The target was a bacterial carrier domain-containing protein.

Target sequence: MVRMEQIKEQLVFFLQNEIFDSSIRIDPDTDLFETGFDSFSLVKLLVFIEKKYNLRIPEEKLTEDTLRDVNRISELIYAFQKD

Starting antibody Fv, with the heavy and light chains each numbered sequentially: VH: QVQLQESGPGLVKPSETLSLTCTVSGGSSSSRYILNGWIRQPPGKGLEWIGSILVRVPIRYNPSLKSRVTISVDTSKNQFSLKMNSMTAADTAVYYCARNELTVEELLRASPDGYFAYWGQGTLVTVSS VL: QSALTQPPSVSGAPGQRVAISCTGSSANIGAGNYVHWYQQLPRTAPKLLIYGNSNRPSGVPDRFSGSQSGTSASLVITGLQPEDEADYFCQSYDNSLSASVFGTGTKVTVL

Predicted structure:
């Protein structure tokens, strides 16, 4: 089971290196949709989460509010990790 | 075994809004990600992608149509919909709804807007006064 | 100025081989974006024929094959049958348009 702070670090690293240009800084509270996160980014994120944490977040939980920043995404991953 | 059926008006007046609904029946594994989309085809011409939605967020639209198109999903009715504002004669076409149900591995092989395994039969929409 | 160009038509006799090209650019096929193919029989909806350059869905005969090289893709039909008379469309993502695009379409005629 991966701890919350480790999940945040892993997500920031993924977003910074696989999604966003190196000139854009991603912090855990950065609004991802205001920085250019799109449906292609979402597909990559879903693949990363499933492979990294061996889990699939329920479809009803995948909204702009729950995916807005690393803090919220980390909370989803942490909660579903216990199942 | 997934089946799709378009429903909506076959005739729309110029400047009015088109509203179409796609009803999905059959399979839908909880282990798969759902892609829904709309494609159109003018009579005797090629296929044009209108937009796609993976899950609920974010919706991707053809940039040439984005300003007047809205796609929405109603999971409680197993339906998704297309609205297109400001219709003109150039929008006369057969409108198809389409879907895929993708695993993670299949998503790795998908274009950002996806590819479609299941199609409705299509509905002709004519824009005429 | 279509992003994916196909020959308007190709023809062959029953049993022959036909090939349909899908010519793209560095913004789409040449960027490593996958190519998908659809068959459209007269007055019917498109049917997925090939996905991810070369994969056949269950139920598609092995006489259909797809390939990709450089900025182009190809659909090959061997052992041409009368029921293969249809329109064929390629599809890929174009990075410069930020959109999925279909090829211009190819009508296959069986002589």
């Amino acid at each position: 089971m991966v701890r919350m702070e480790q999940i945040k670090e892993q997500l920031v690293f993924f977003l910074q290196n696989e999604i966003f240009d190196s000139s854009i800084r991603i912090d855990p509270d950065t609004d991802l949709f205001e920085t250019g996160f799109d449906s292609f980014s979402l597909v990559k994120l879903l693949v990363f989460i499933e492979k990294k944490y061996n889990l699939r977040i329920p479809e009803e939980k995948l909204t702009e509010d729950t995916l807005r920043d690393v803090n919220r995404i980390s909370e989803l991953i942490y909660a579903f990790q216990k199942d | 075994q997934v089946q799709l059926q378009e429903s909506g008006p076959g005739l729309v007046k110029p400047s009015e809004t088109l509203s179409l609904t796609c009803t999905v029946s059959g399979g839908s594994s909880s282990s798969r990600y759902i892609l829904n989309g709309w494609i159109r085809q003018p009579p005797g011409k090629g296929l044009e992608w209108i937009g796609s939605i993976l899950v609920r967020v974010p919706i991707r639209y053809n940039p040439s149509l984005k300003s007047r198109v809205t796609i929405s999903v109603d999971t409680s009715k197993n339906q998704f919909s297309l609205k297109m504002n400001s219709m003109t004669a150039a929008d006369t076409a057969v409108y198809y709804c389409a879907r895929n149900e993708l695993t993670v591995e299949e998503l790795l092989r998908a274009s950002p807007d996806g590819y479609f395994a299941y199609w409705g039969q299509g509905t002709l929409v004519t824009v005429s006064s | 100025q279509s992003a994916l160009t196909q020959p308007p038509s190709v023809s062959g006799a029953p049993g022959q081989r036909v090939a349909i090209s899908c010519t793209g650019s560095s913004a789409n096929i040449g960027a490593g974006n996958y190519v998908h193919w659809y068959q459209q029989l007269p007055r019917t909806a498109p049917k997925l024929l090939i996905y991810g350059n070369s994969n056949r869905p269950s139920g598609v005969p092995d006489r259909f094959s797809g390939s990709q090289s450089g900025t182009s893709a190809s659909l090959v039909i061997t052992g041409l049958q009368p029921e293969d008379e249809a329109d064929y469309f390629c599809q890929s993502y174009d990075n410069s348009l930020s959109a999925s695009v279909f090829g211009t379409g190819t009508k296959v005629t069986v002589l």

All structures and outcomes described here were predicted by computer, and none was measured in an experiment.

The first trial combined heavy Tyr33→Trp in CDR-H1 with Pro58→Val in CDR-H2, and predicted binding was essentially unchanged. Tyr33 had rested against target Leu46 and hydrogen-bonded to Glu50. Tryptophan gave up that bond but also reached target Leu42 and Val43, while the valine met target Asp38, Ser39 and Leu42. The binder shifted, gaining a salt bridge from heavy Arg32 to target Glu50 and losing contacts elsewhere. Gains and losses may have cancelled, and the starting design remained the baseline.

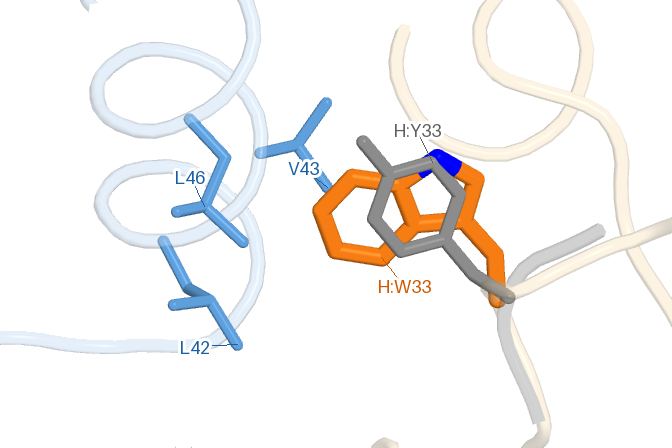
Heavy Tyr33→Trp near target Leu42, Val43 and Leu46, with the old binder laid onto the new pose, the old side chain gray, the new one orange and target residues blue. In every panel, a dashed line is a polar contact in that particular model; only those that persist from model to model count as bonds in the text.

With heavy Tyr33→Asn and Leu107→Asn, predicted affinity decreased. Leu107, in CDR-H3, had lain against target Val43, on the same helix that heavy Tyr33 touched. The variant could not be placed reliably, but small polar amides were plausibly poor replacements for side chains covering a hydrophobic surface.

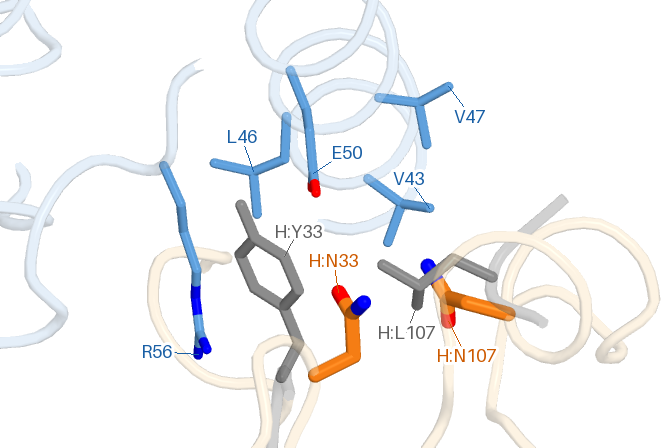
Heavy Tyr33→Asn and Leu107→Asn, laid onto the earlier pose, with target Val43, Leu46, Val47, Glu50 and Arg56.

The third trial made heavy Ser30→Thr and Arg32→Leu in CDR-H1, and the modelled interaction got weaker. Neither original residue had held a steady contact with the target, and the variant had no dependable pose, so the contacts did not explain the loss.

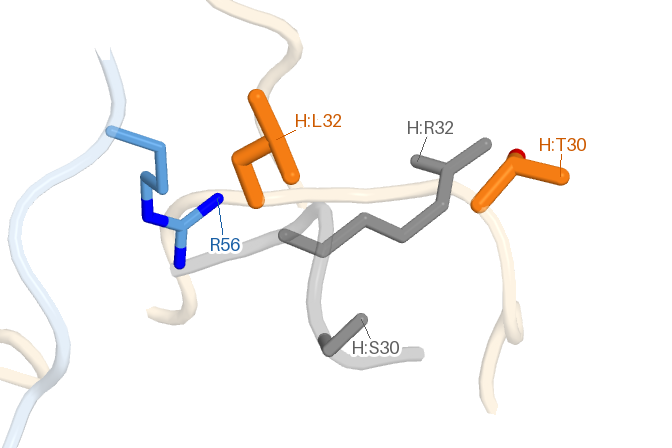
Heavy Arg32→Leu and Ser30→Thr with target Arg56.

Heavy Tyr33→Arg, paired with Leu54→Gln in CDR-H2, reduced predicted binding. Leu54 had only grazed target Leu42 and Val43. Arginine might in principle have paired with target Glu50, the tyrosine's hydrogen-bond partner, but no convincing pose emerged. Losing an aromatic ring and a leucine beside nonpolar target residues may have outweighed any attraction between charges.

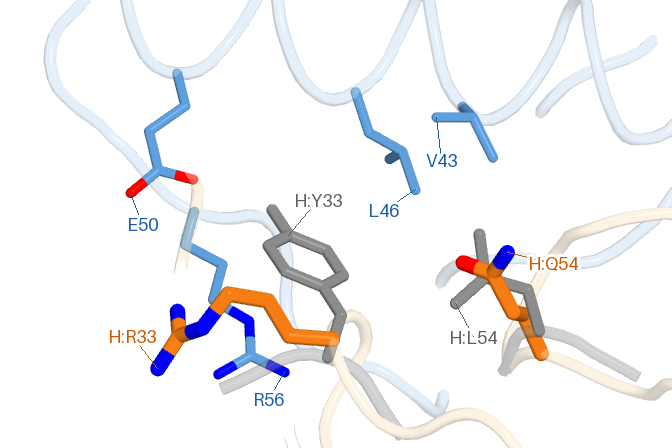
Heavy Tyr33→Arg and Leu54→Gln, laid onto the earlier pose, with target Val43, Leu46, Glu50 and Arg56.

The fifth trial introduced heavy Ser30→Gly and Val55→Gly, and predicted affinity rose sharply. Val55, in CDR-H2, had pressed against target Glu59 and Leu62, which glycine only brushed. Its neighbors, however, engaged: heavy Leu54 and Val57 both gained contact with target Leu62, and heavy Arg56 formed a backbone-to-backbone hydrogen bond with it. Heavy Gly30 lightly touched target Arg56, and heavy Arg60 lost its contact with target Ser39. Removing the branched valine probably let CDR-H2 settle closer, although neither change was tested alone. Both entered the baseline.

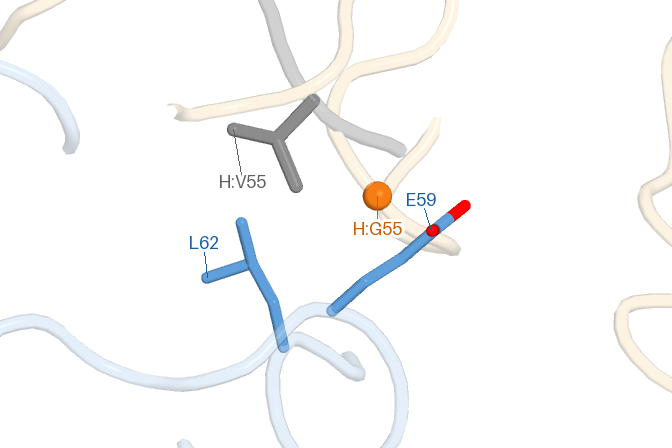
Heavy Val55→Gly with target Glu59 and Leu62.

Next came heavy Tyr33→Pro, Gly55→Ser, Glu105→Ile and Pro112→Tyr, which greatly reduced predicted binding. In the baseline, Tyr33 lay against target Leu46, Arg56 and Leu62. In CDR-H3, heavy Pro112 met target Phe40, and heavy Glu105 just reached target Lys51. The variant gave no reliable pose. Proline removed a broad aromatic surface and serine added a side chain where glycine had none, but the loss could not be assigned to one change.

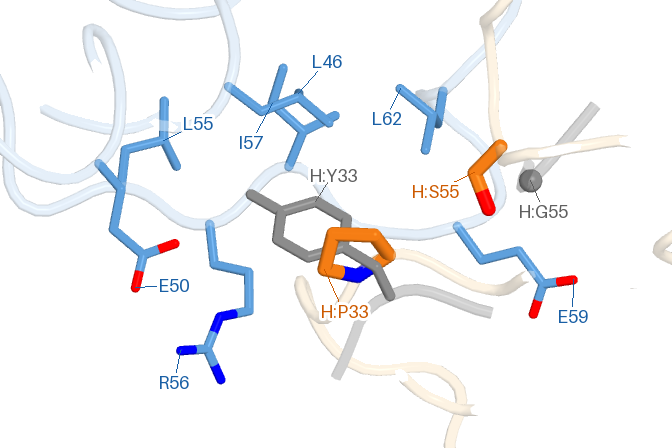
Heavy Tyr33→Pro and Gly55→Ser, laid onto the earlier pose, with target Leu46, Glu50, Leu55, Arg56, Ile57, Glu59 and Leu62.

The variant carrying heavy Tyr33→Phe and Pro112→Ser was predicted to bind far more weakly. Phenylalanine kept the ring and lacked only the hydroxyl, while serine replaced the rigid, nonpolar proline beside target Phe40. Either difference could have mattered, and without a trustworthy pose the two could not be separated.

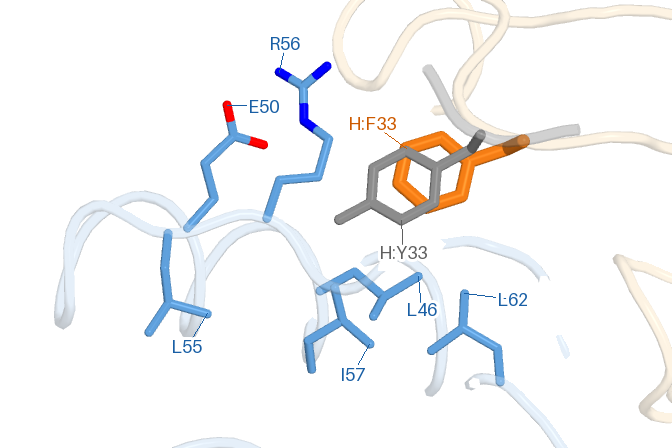
Heavy Tyr33→Phe with target Leu46, Glu50, Leu55, Arg56, Ile57 and Leu62.

In the eighth trial, with heavy Arg56→Ile and Val104→Glu, predicted affinity fell steeply. The arginine had made the backbone bond to target Leu62 and leaned on Thr63, whereas isoleucine made only glancing contacts. Heavy Val104, in CDR-H3, had covered target Leu46, Val47 and Glu50. Glutamate kept the Val47 contact but put a negative charge near Glu50. The pose shifted, and heavy Tyr33, Ile34 and Leu54 each lost a contact. Repulsion and the missing backbone bond were both likely costs, apparently not repaid by a new salt bridge from heavy Arg32 to target Glu50.

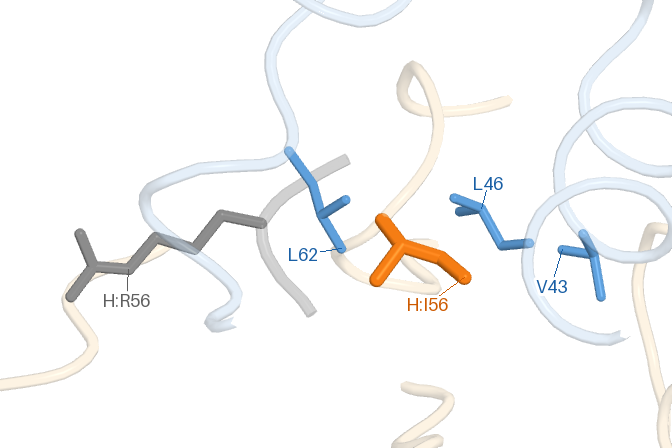
Heavy Arg56→Ile, with the old binder laid onto the new pose, near target Val43, Leu46 and Leu62.

Heavy Tyr33→Phe, Leu54→Ile, Gly55→Ser and Glu105→Trp together made the modelled interaction much weaker. Leu54 had been seated against target Leu42 and Leu62, a fit that isoleucine, branching nearer the backbone, might not have matched. The new contacts could not be established. The changes at heavy positions 33 and 55 had each appeared in an earlier large loss, which cast suspicion on them without isolating either.

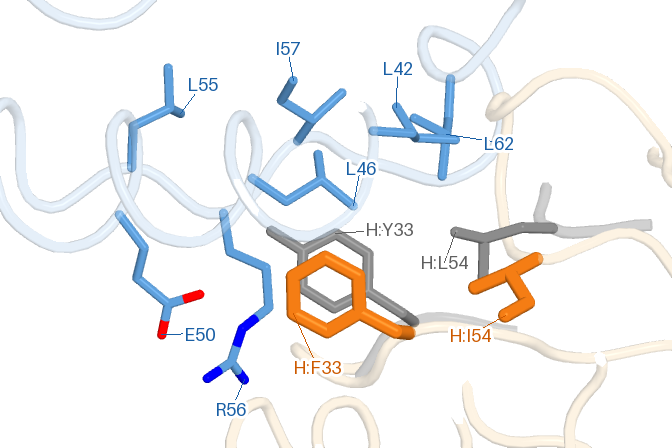
Heavy Tyr33→Phe and Leu54→Ile, laid onto the earlier pose, with target Leu42, Leu46, Glu50, Leu55, Arg56, Ile57 and Leu62.

With heavy Arg56→His and Val57→Ile, predicted affinity increased. Histidine preserved the backbone bond to target Leu62 and the contact with Thr63, and also touched Glu59. Isoleucine retained the valine's contacts with target Phe33, Leu42, Leu62 and Thr63 and extended to Glu64. The pair seemed to enlarge an existing fit without disturbing the backbone pairing, and both changes were carried forward.

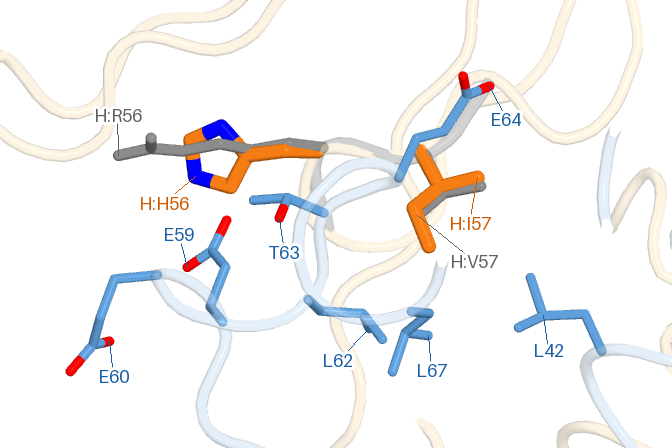
Heavy Val57→Ile and Arg56→His with target Leu42, Glu59, Glu60, Leu62, Thr63, Glu64 and Leu67.

The eleventh trial, heavy Val104→Ala with Ser111→Asn in CDR-H3, left predicted binding about the same. Alanine still met target Val47 but no longer reached Glu50, and heavy position 111 had no stable contact before or after. The valine's extra bulk thus appeared dispensable, though the baseline stayed as it was.

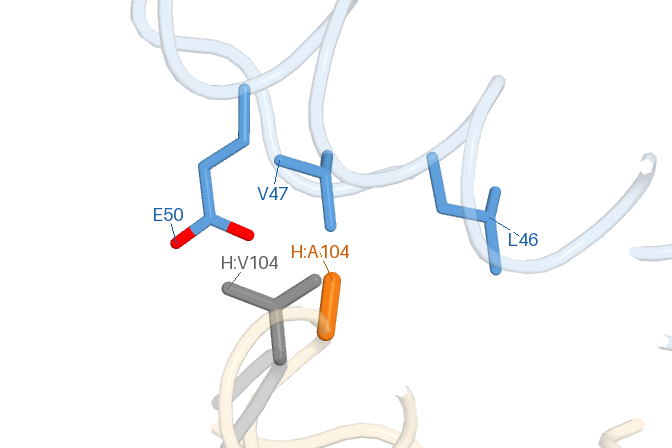
Heavy Val104→Ala with target Leu46, Val47 and Glu50.

When heavy Val104→Ala was combined with Gly55→Ala, predicted affinity fell. Ala104 only skimmed target Val47 and Glu50, while heavy Ala55 restored the contacts with target Glu59 and Leu62 that valine had once made there. Since Ala104 had been tolerated in the previous trial, the added methyl at position 55 was the likelier cause. More contact at one residue may have meant a poorer fit for the loop as a whole.

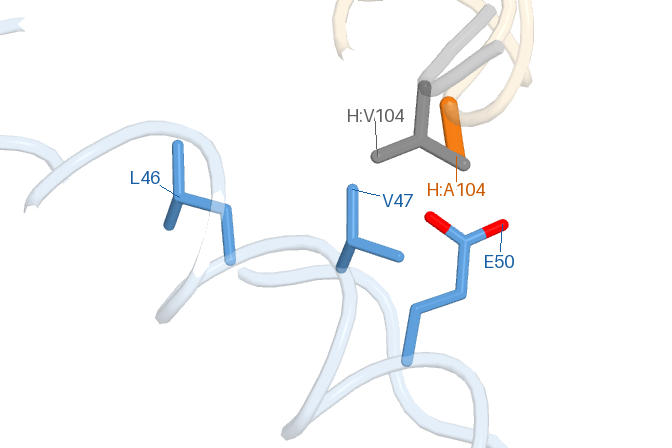
Heavy Val104→Ala beside target Leu46, Val47 and Glu50.

Heavy Ile34→Ala in CDR-H1 and Leu54→Ile in CDR-H2 lowered predicted affinity greatly. Ile34 had rested on target Glu59, and alanine exchanged that contact for a hydrogen bond from its backbone. Heavy Leu54 had fitted against target Leu42 and Leu62, but isoleucine only brushed Val43 and Leu62. The binder moved, and heavy Ile57 lost target Glu64. Side-chain size and shape seemed to matter here, since both replacements were still nonpolar.

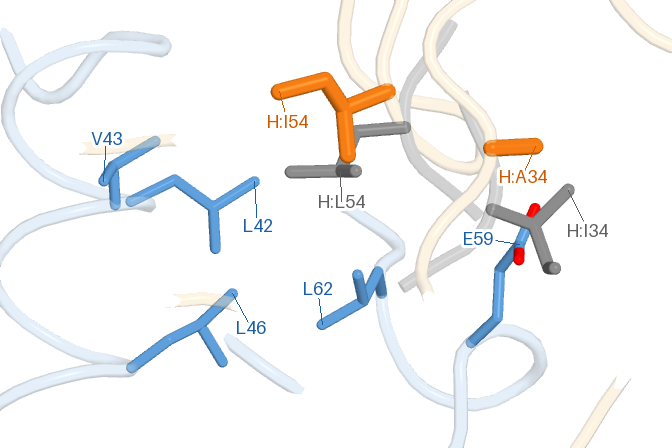
Heavy Leu54→Ile and Ile34→Ala with target Leu42, Val43, Leu46, Glu59 and Leu62.

The fourteenth trial combined heavy Gly30→Ser, Ile59→Tyr, Val104→Ala and Pro112→Arg, and predicted binding was improved. The restored Ser30 made a backbone hydrogen bond to target Arg56. In CDR-H2, where isoleucine had scarcely reached target Ser39 and Leu42, the larger tyrosine lay against Ser39 and Val43. Heavy Ala104 met target Leu46 and Val47, heavy Arg112 kept the contact with target Phe40 but not Ser39, and heavy Tyr33 gained target Ile57. The added aromatic surface and hydrogen bond were plausible contributors, and all four changes joined the baseline. The return of serine also suggested that Gly55 had been the more important glycine in the fifth trial.

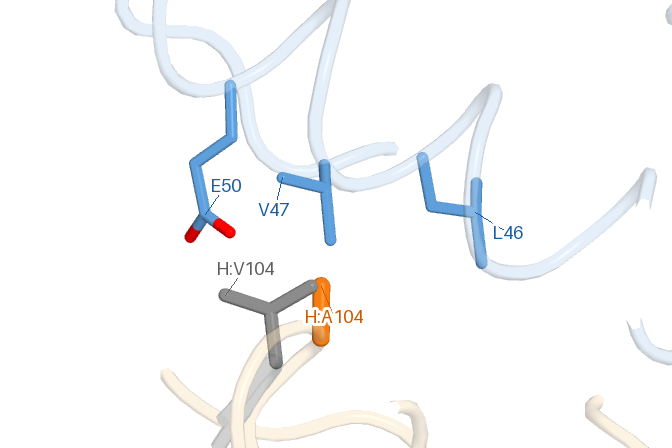
Heavy Val104→Ala near target Leu46, Val47 and Glu50.

After heavy Pro58→Leu and Tyr59→Asp, the modelled interaction became far weaker. Pro58 had made only slight contact with target Glu64, but its ring may have helped shape CDR-H2. Aspartate replaced the aromatic surface over target Ser39 and Val43 with a short, charged group. Both explanations remained tentative because the variant could not be positioned with confidence.

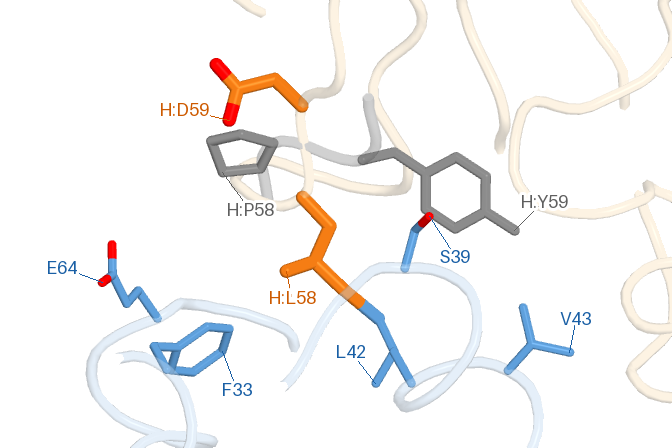
Heavy Tyr59→Asp and Pro58→Leu with target Phe33, Ser39, Leu42, Val43 and Glu64.

With heavy Asn36→Lys in CDR-H1 and Arg60→Ser in CDR-H2, the design was predicted to bind more tightly. Asn36 had made no lasting contact, whereas the longer, positive lysine formed a salt bridge with target Glu59. Serine gave up the arginine's hydrogen bond to target Ser39, and heavy Leu54 lost target Leu42. The new charge pair probably outweighed those losses, though the changes were not tested separately. Both were kept.

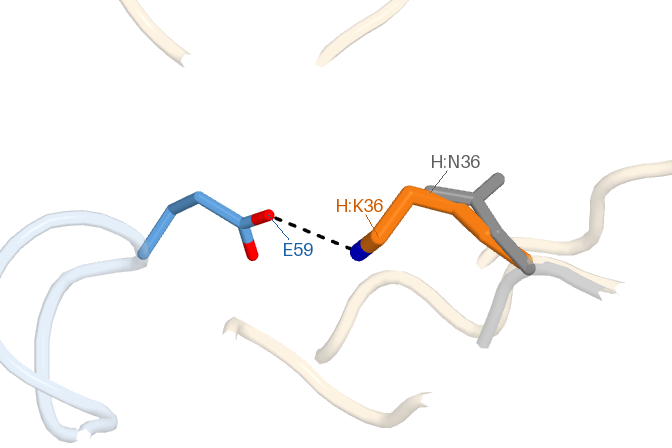
Heavy Asn36→Lys with target Glu59.

This design was the best overall, with a confidently modelled interface and much higher predicted affinity than the start. It carried heavy Asn36→Lys, Val55→Gly, Arg56→His, Val57→Ile, Ile59→Tyr, Arg60→Ser, Val104→Ala and Pro112→Arg, with the light chain unchanged.

Final sequence: VH: QVQLQESGPGLVKPSETLSLTCTVSGGSSSSRYILKGWIRQPPGKGLEWIGSILGHIPYSYNPSLKSRVTISVDTSKNQFSLKMNSMTAADTAVYYCARNELTAEELLRASRDGYFAYWGQGTLVTVSS VL: QSALTQPPSVSGAPGQRVAISCTGSSANIGAGNYVHWYQQLPRTAPKLLIYGNSNRPSGVPDRFSGSQSGTSASLVITGLQPEDEADYFCQSYDNSLSASVFGTGTKVTVL

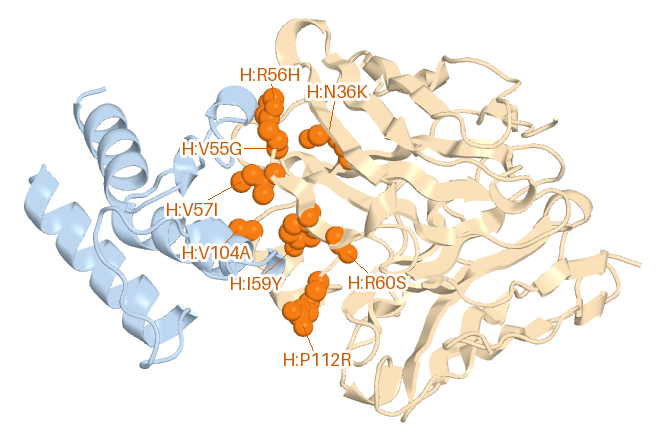
The whole final complex, with the target pale blue, the binder pale orange and side chains that differ from the start as orange spheres.

Overall, the predictions favored a binder whose heavy chain covered the target's hydrophobic surface at Phe40, Leu42, Val43, Leu46, Val47 and Leu62 and offered polar partners around it. In CDR-H1, that meant heavy Tyr33, combining ring contacts with hydrogen bonds to target Glu50 and the Ile57 backbone, and heavy Ile34 and a positive Lys36 facing target Glu59. In CDR-H2, it meant heavy Leu54, no side chain at position 55, and a backbone bond from His56 to target Leu62, followed by a branched hydrophobic residue at heavy 57, proline at 58 and an aromatic ring at 59. In CDR-H3, a small nonpolar residue at heavy 104 and leucines at 107 and 108 covered the target helix, heavy Glu105 paired with target Lys51, and proline or arginine at heavy 112 met target Phe40.

The predictions disfavored most combinations that replaced heavy Tyr33, as well as those that replaced Leu54, put a side chain back at 55, or placed an acid at 59 or 104. Because every trial joined several changes, these preferences were inferences, firmest where they recurred.